Student: The target is an HTH hxlR-type domain-containing protein from the Terrabacteria group, with this sequence: MKKLIVFTDEDCPIRYACHAIQGKWKLPVIYVLCENGTLRYNELKKALGVTNVMLSNTLKEMEEEGLVIRRQYNEIPPRVDYSLTEISMMLLPVIKEFSVWGEFLMEHERANSNSKSNNHQDDASTSANEETVITKESIS

The starting minibinder is: DEEDEEDELLDQMEEAMDEFDFFLEEFDRAIESGDEEGGEELLRRLFEALARFLYFFFRYFRR

Modelled complex:
Amino acid sequence: MKKLIVFTDEDCPIRYACHAIQGKWKLPVIYVLCENGTLRYNELKKALGVTNVMLSNTLKEMEEEGLVIRRQYNEIPPRVDYSLTEISMMLLPVIKEFSVWGEFLMEHERANSNSKSNNHQDDASTSANEETVITKESIS
Amino acid sequence: DEEDEEDELLDQMEEAMDEFDFFLEEFDRAIESGDEEGGEELLRRLFEALARFLYFFFRYFRR
């Protein structure tokens, strides 16, 4: 029986997954390409509303990590488009379900507050460890 | 108005991802040092930040 978290450098799937989705624009790129299929660079830029520098850097990282496929067509002018790899396609259903569950949590908390007429104890059940001081003191 | 709402959503997405980045860095340290209790707590923080990021993300891109 394997633990969800493996505390070794080599075999921690959760650590690997978290690093793969890290960054402001990777998940948005995955979402937009999953919804629209293959897009040209400028179509993707318009859909995301980001600068050329931010998008170019993100796509380069994602291509190097095997998350997107960049194809250049030999036509005049040259056409470049982007699509998702199979691994990236697998990710979107996971994050959609996680988001749905998060919305249910938020609605549940709101309903409890209304029915309990200002129940402040919700804070204790959801934020007990979130209020822990950022550990910068131990590292700086 | 609508422009202010979109800017606020983007700000919230950025804040959530900044928290995710911070906790991921700390999670890396916990893994490297074998701190199992610390690592499990940091993973919870990571998922909470991701949930907040996704909440604002789908609101921004659903428009």
């Amino acid at each position: 029986m394997k633990k969800l978290i493996v505390f070794t450098d080599e075999d921690c799937p959760i650590r690997y997954a978290c690093h793969a989705i890290q960054g402001k624009w990777k998940l948005p790129v995955i979402y937009v390409l999953c919804e629209n299929g293959t897009l040209r660079y400028n179509e993707l830029k318009k859909a995301l509303g980001v600068t050329n520098v931010m998008l170019s850097n993100t796509l380069k990282e994602m291509e190097e990590e095997g998350l997107v496929i960049r194809r250049q067509y030999n036509e005049i002018p040259p056409r470049v488009d982007y699509s998702l790899t199979e691994i990236s396609m697998m990710l979107l259903p996971v994050i959609k379900e996680f988001s749905v569950w998060g919305e249910f949590l938020m609605e549940h908390e709101r309903a409890n507050s209304n029915s309990k007429s200002n129940n402040h104890q919700d804070d204790a059940s959801t934020s007990a460890n979130e209020e822990t001081v950022i550990t910068k003191e131990s590292i700086s | 108005d609508e422009e202010d709402e979109e800017d606020e959503l983007l700000d919230q997405m950025e804040e959530a991802m900044d928290e995710f980045d911070f906790f991921l860095e700390e999670f890396d340290r916990a893994i490297e040092s074998g701190d199992e209790e610390g690592g499990e707590e940091l993973l919870r923080r990571l998922f909470e930040a991701l949930a907040r990021f996704l909440y604002f993300f789908f609101r921004y891109f659903r428009r």

Tutor: However plausible they seem, the structures and binding effects here are all predicted, not measured.

Student: Assess whether F57R damages binding to the target.

Tutor: It does; predicted binding suffers badly. The binder's Phe57, on helix 2, rests against the target's Leu27, Pro28 and Tyr31. With arginine, no reliable bound arrangement emerges, probably because a charged group suits this largely nonpolar patch poorly. The starting design remains the current lead.

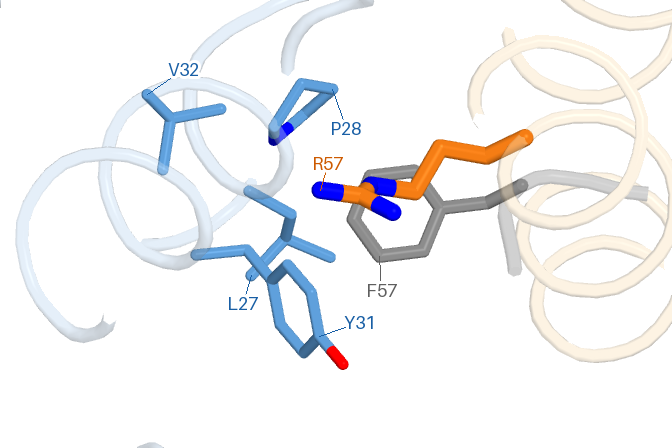
F57R with target Leu27, Pro28, Tyr31 and Val32, showing the old side chain in gray, the new one in orange and the target's residues in blue. Here and below, any dashes link polar atoms that lie close in one sampled model; some don't hold up in repeat predictions, and the text doesn't count them.

Student: With F22L, L24F and F47V together, would the binder hold the target more firmly?

Tutor: No, less firmly, by prediction, and its placement becomes uncertain. In the current lead, Phe22 has no lasting contact, Leu24 lies against target Cys18, His19 and Gln22, and Phe47 meets target Ile14 and Phe98. A ring at 24 may crowd its neighbors, or valine at 47 may leave a gap, but the effects can't be separated. None is kept.

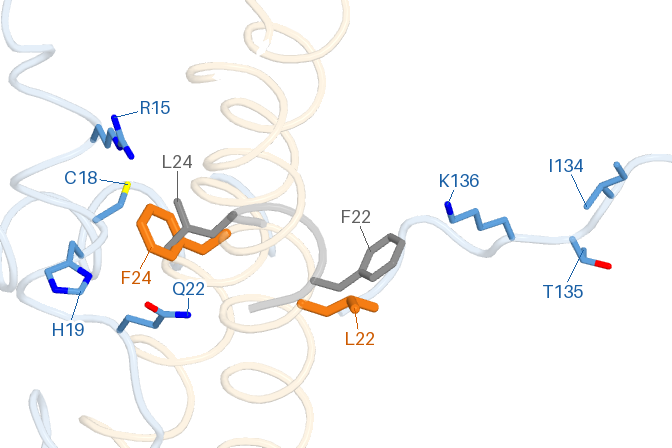
L24F and F22L, with target residues including Arg15, Cys18, His19 and Gln22.

Student: Does R29M hurt binding?

Tutor: No, predicted binding is essentially unchanged. Neither arginine nor methionine at this helix 1 position consistently touches the target, which may explain the tolerance. The binder keeps Arg29.

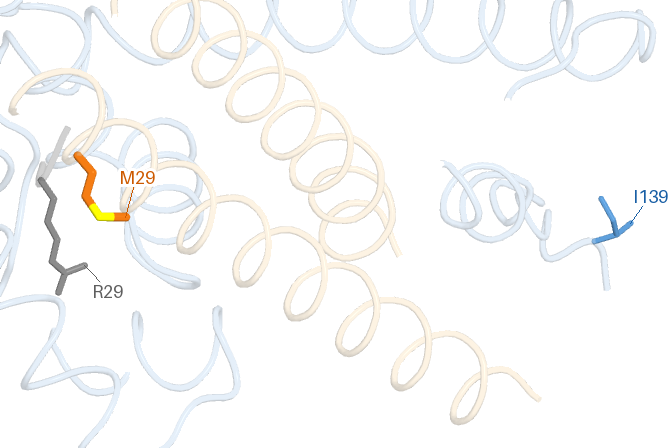
R29M with target Ile139.

Student: Does R62N do anything to binding at all?

Tutor: Yes, it strengthens predicted binding, and this variant becomes the current lead. Neither residue, near the end of helix 2, holds a contact with the target. Elsewhere, binder Met13 picks up target Trp25, and binder Glu48 picks up target Trp101 and Leu105, while some contacts with target Leu27 and Pro28 disappear. The benefit may be indirect; the contacts don't establish its cause.

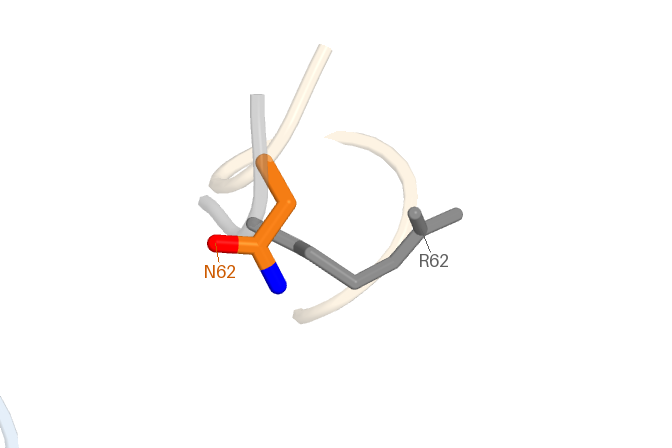
R62N, with no target residue near enough to draw.

Student: Tell me whether M13D, E40Y and R52Y together improve affinity.

Tutor: No, predicted affinity drops sharply, so all three are discarded. Binder Asp13 loses methionine's contact with target Trp25, and binder Tyr52 loses arginine's with target Met106. Binder Tyr40 retains target Ile5 and adds Phe7. The whole binder also shifts, its Asp28 no longer resting on target His19 and its Glu48 leaving target Trp101 and Leu105. The lost packing may outweigh the gains, but no single mutation can be blamed.

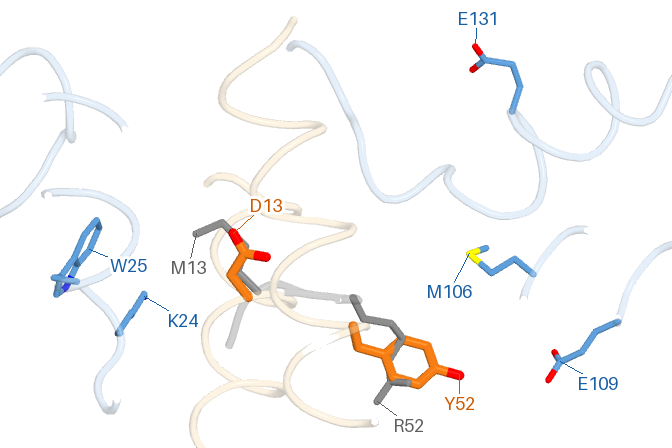
R52Y and M13D, with target residues including Lys24, Trp25 and Met106.

Student: Assess whether E6A damages binding.

Tutor: It doesn't; predicted binding improves, and E6A joins R62N in the current lead. Neither glutamate nor alanine engages the target here, and binder Glu48 even loses target Leu105, so the contacts don't explain the gain. One possibility is that alanine, a good helix former, steadies the very acidic start of helix 1 while easing charge repulsion there.

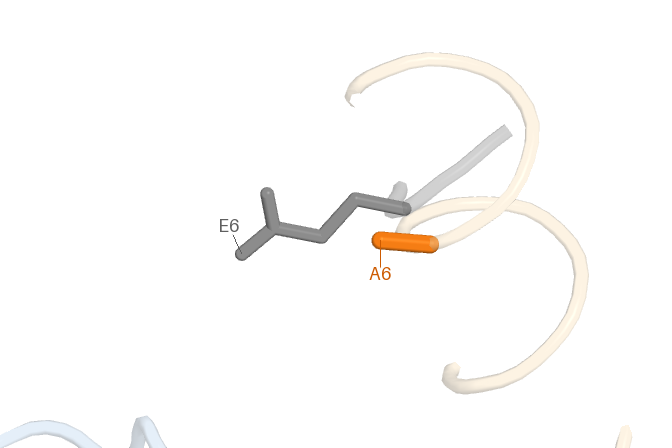
E6A, with no target residue close enough to show.

Student: With E36Q, would the binder hold on more firmly?

Tutor: No, about as firmly as before, by prediction. Binder Glu36 leans on target Phe7, whereas glutamine touches target Lys3 and hydrogen-bonds to the backbone of target Ile5. Binder Glu48 also regains target Leu105. This looks like an even trade along the target's N-terminal loop, and the current lead stands.

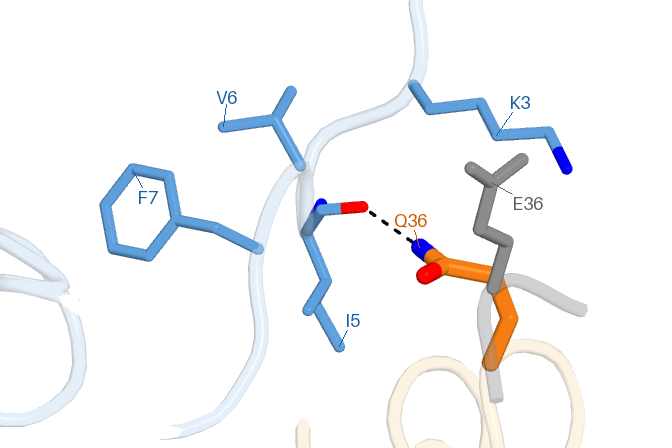
E36Q with target Lys3, Ile5, Val6 and Phe7.

Student: Does E8A hurt binding?

Tutor: No, computed binding is essentially unchanged. Binder position 8 has no regular partner either way, though binder Phe61 gains target Ala47. Removing a glutamate from this acidic stretch is evidently no general recipe, and the binder keeps Glu8.

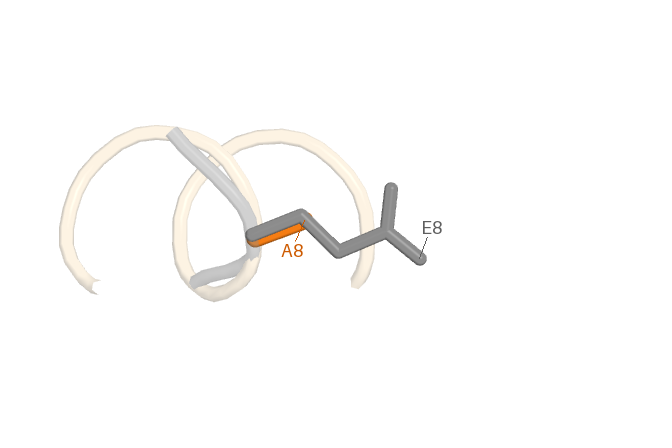
E8A, with no target residue within drawing range.

Student: Does L54T do anything to binding at all?

Tutor: Yes, it greatly weakens predicted binding and is dropped. Binder Leu54 nestles among target Leu27, Ile95 and Phe98. Threonine loses the first two, instead touching target Phe98 and Ser99 and hydrogen-bonding to their backbone. Those bonds apparently can't repay the lost hydrophobic packing, and threonine is also less favorable in a helix.

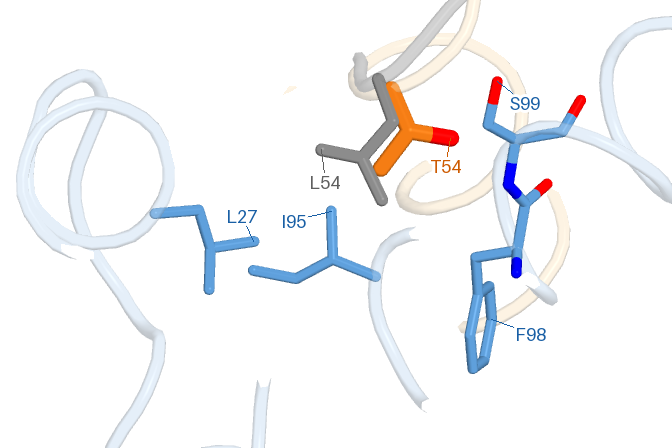
L54T with target Leu27, Ile95, Phe98 and Ser99.

Student: Tell me whether L43E improves affinity.

Tutor: No, predicted affinity falls steeply. Binder Leu43 sits against target Ile5 and Ile14, while glutamate only grazes Ile14. Farther along helix 2, contacts with target Gly102 and Met106 also vanish. A carboxylate probably pays heavily to shed water beside two isoleucine side chains that offer no polar partner. The leucine stays.

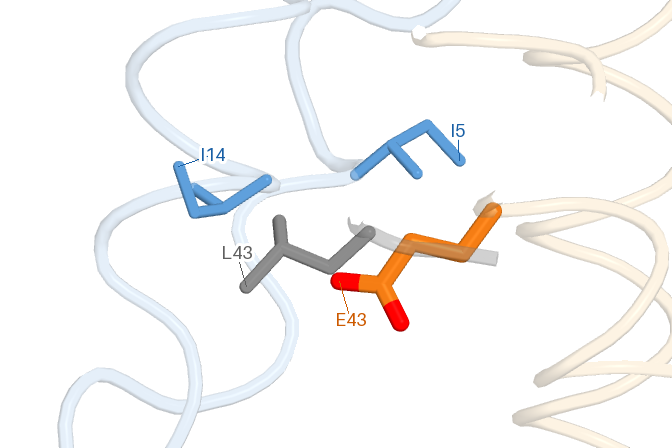
L43E with target Ile5 and Ile14.

Student: Assess whether F20A damages binding.

Tutor: It does; modelled binding suffers severely. The ring of binder Phe20 covers target Cys18, Ile21 and Gln22, and alanine maintains none of these contacts. Binder Leu46 picks up target Cys18, but binder Leu50 loses target Ile21. Removing the ring likely leaves a hollow in the interface, and the current lead is unchanged.

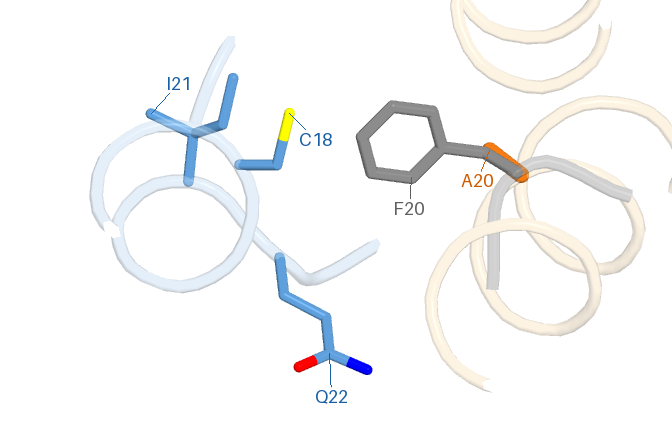
F20A with target Cys18, Ile21 and Gln22.

Student: With F20Y, E36Q and L50I together, would the binder hold the target more firmly?

Tutor: Yes, more firmly, by prediction, and all three enter the current lead. Binder Tyr20 preserves the ring's contacts and adds a hydrogen bond to the backbone of target Cys18. Binder Gln36 touches target Phe7, as glutamate does, and also bonds to its backbone. Binder Ile50 keeps leucine's contacts with target Ile21 and Phe98 and adds Leu27. Elsewhere, binder Phe27 and Glu40 gain target Phe7, while a few other contacts lapse.

Student: Which mutation deserves the credit?

Tutor: None can be singled out. E36Q is neutral alone, though it may act differently in company. Compared with L54T, this variant suggests that new hydrogen bonds are more useful when the existing packing at those positions survives.

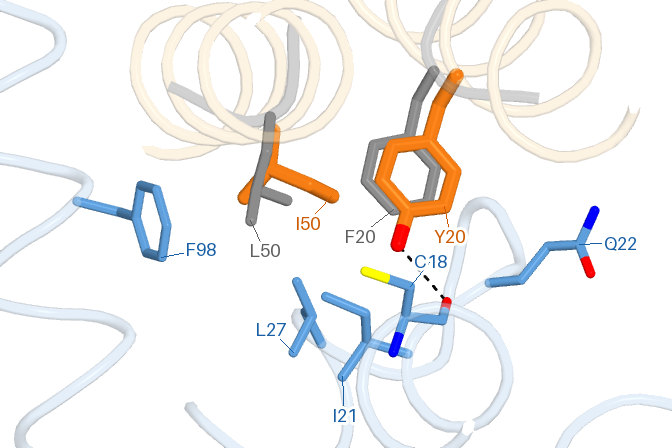
F20Y and L50I with target Cys18, Ile21, Gln22, Leu27 and Phe98.

Student: Does F58L hurt binding?

Tutor: No, predicted binding is about the same. Binder Phe58 spans target Tyr31, Ile95 and Ser99, while leucine reaches only Tyr31. New contacts may compensate, as binder Phe57 meets target Tyr31 and binder Leu43 meets target Phe7. The current lead keeps Phe58.

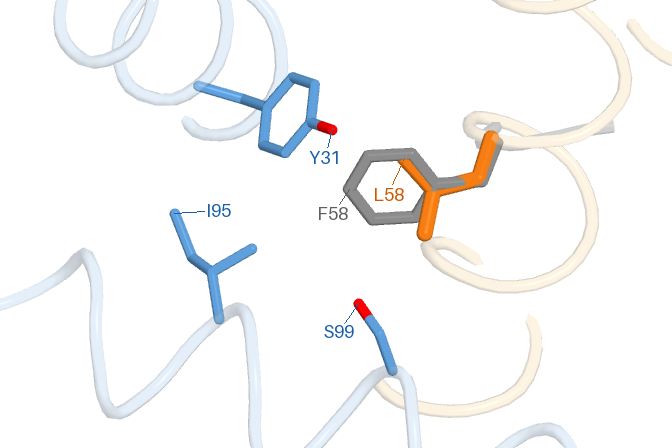
F58L with target Tyr31, Ile95 and Ser99.

Student: Does R52I do anything to binding at all?

Tutor: Not really; it's predicted to be neutral and isn't adopted. Isoleucine gives up arginine's contact with target Met106, and binder Phe56 loses that methionine too. Those particular contacts seem to contribute little.

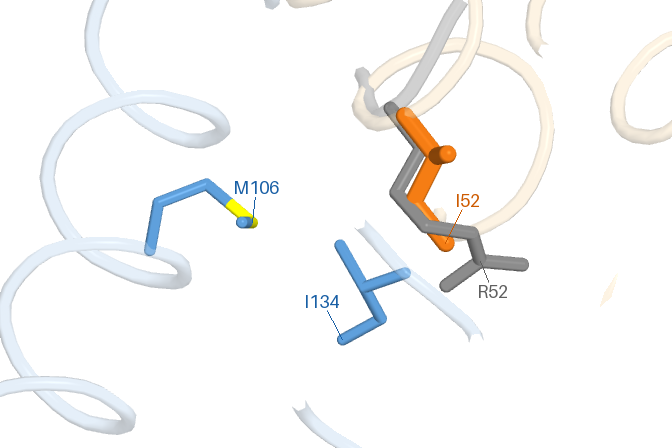
R52I with target Met106 and Ile134.

Student: Tell me whether D21S improves affinity.

Tutor: No, computed affinity is steady. Aspartate and serine both hydrogen-bond to target Gln22, suggesting that a negative charge is unnecessary here. Nearby, binder Met17 trades target Lys24 for Gln22. The binder keeps Asp21.

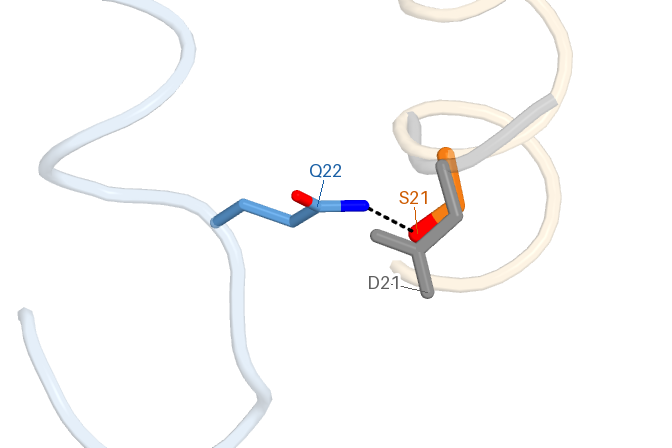
D21S with target Gln22.

Student: Assess whether E37D damages binding.

Tutor: It doesn't; predicted binding is stable. The shorter side chain preserves the charge, and neither version makes a persistent target contact. Binder Leu43 gains target Phe7 without evident benefit, so the mutation isn't carried forward.

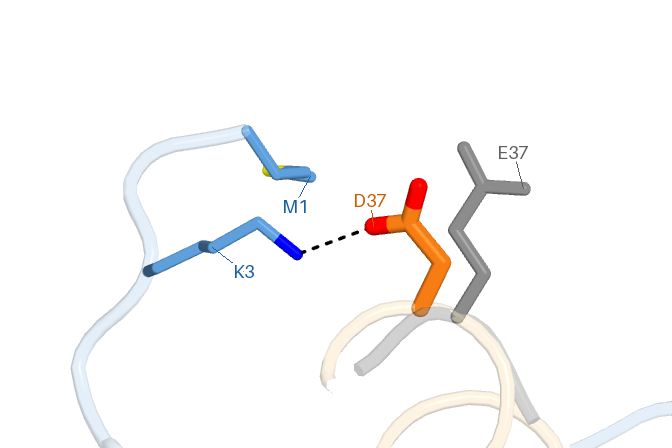
E37D with target Met1 and Lys3.

Student: Which design is best overall?

Tutor: The one carrying E6A, F20Y, E36Q, L50I and R62N. It is predicted to bind far better than the start, with a confidently modelled interface. Its sequence is: DEEDEADELLDQMEEAMDEYDFFLEEFDRAIESGDQEGGEELLRRLFEAIARFLYFFFRYFNR

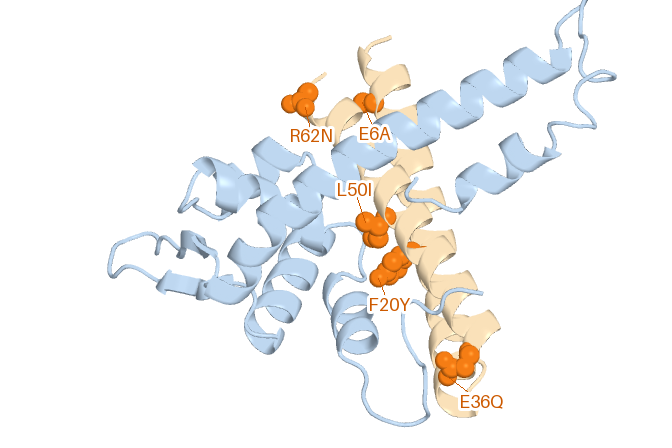
The whole final complex, with the target pale blue, the binder pale orange and side chains that differ from the start as orange spheres.

Student: What does this target want from a binder?

Tutor: The predictions favor a broad hydrophobic face spread across both helices. Binder position 20 suits an aromatic ring over target Cys18, Ile21 and Gln22. Leucine suits 43, beside target Ile14, and 54, against target Leu27 and Ile95, while phenylalanine suits 57, beside target Pro28. Binder Leu24, Phe47 and Ile50 extend this face, though their roles are never isolated.

Polar contacts surround that core in the final model. Binder Asp28 and Glu32 form salt bridges with target Arg15, and binder Glu14 with target Lys24, although no variant tests them. Binder Tyr20 and Gln36 bond to the target's backbone while retaining their packing.

Binder positions 8, 21, 29, 37, 52 and 58 tolerate the single mutations tried, and Ala6 and Asn62 are favored without steady target contact. The predictions argue against putting charge at 43 or 57, stripping the ring from 20, or trading hydrophobic bulk at 54 for a small polar side chain, even one that makes hydrogen bonds.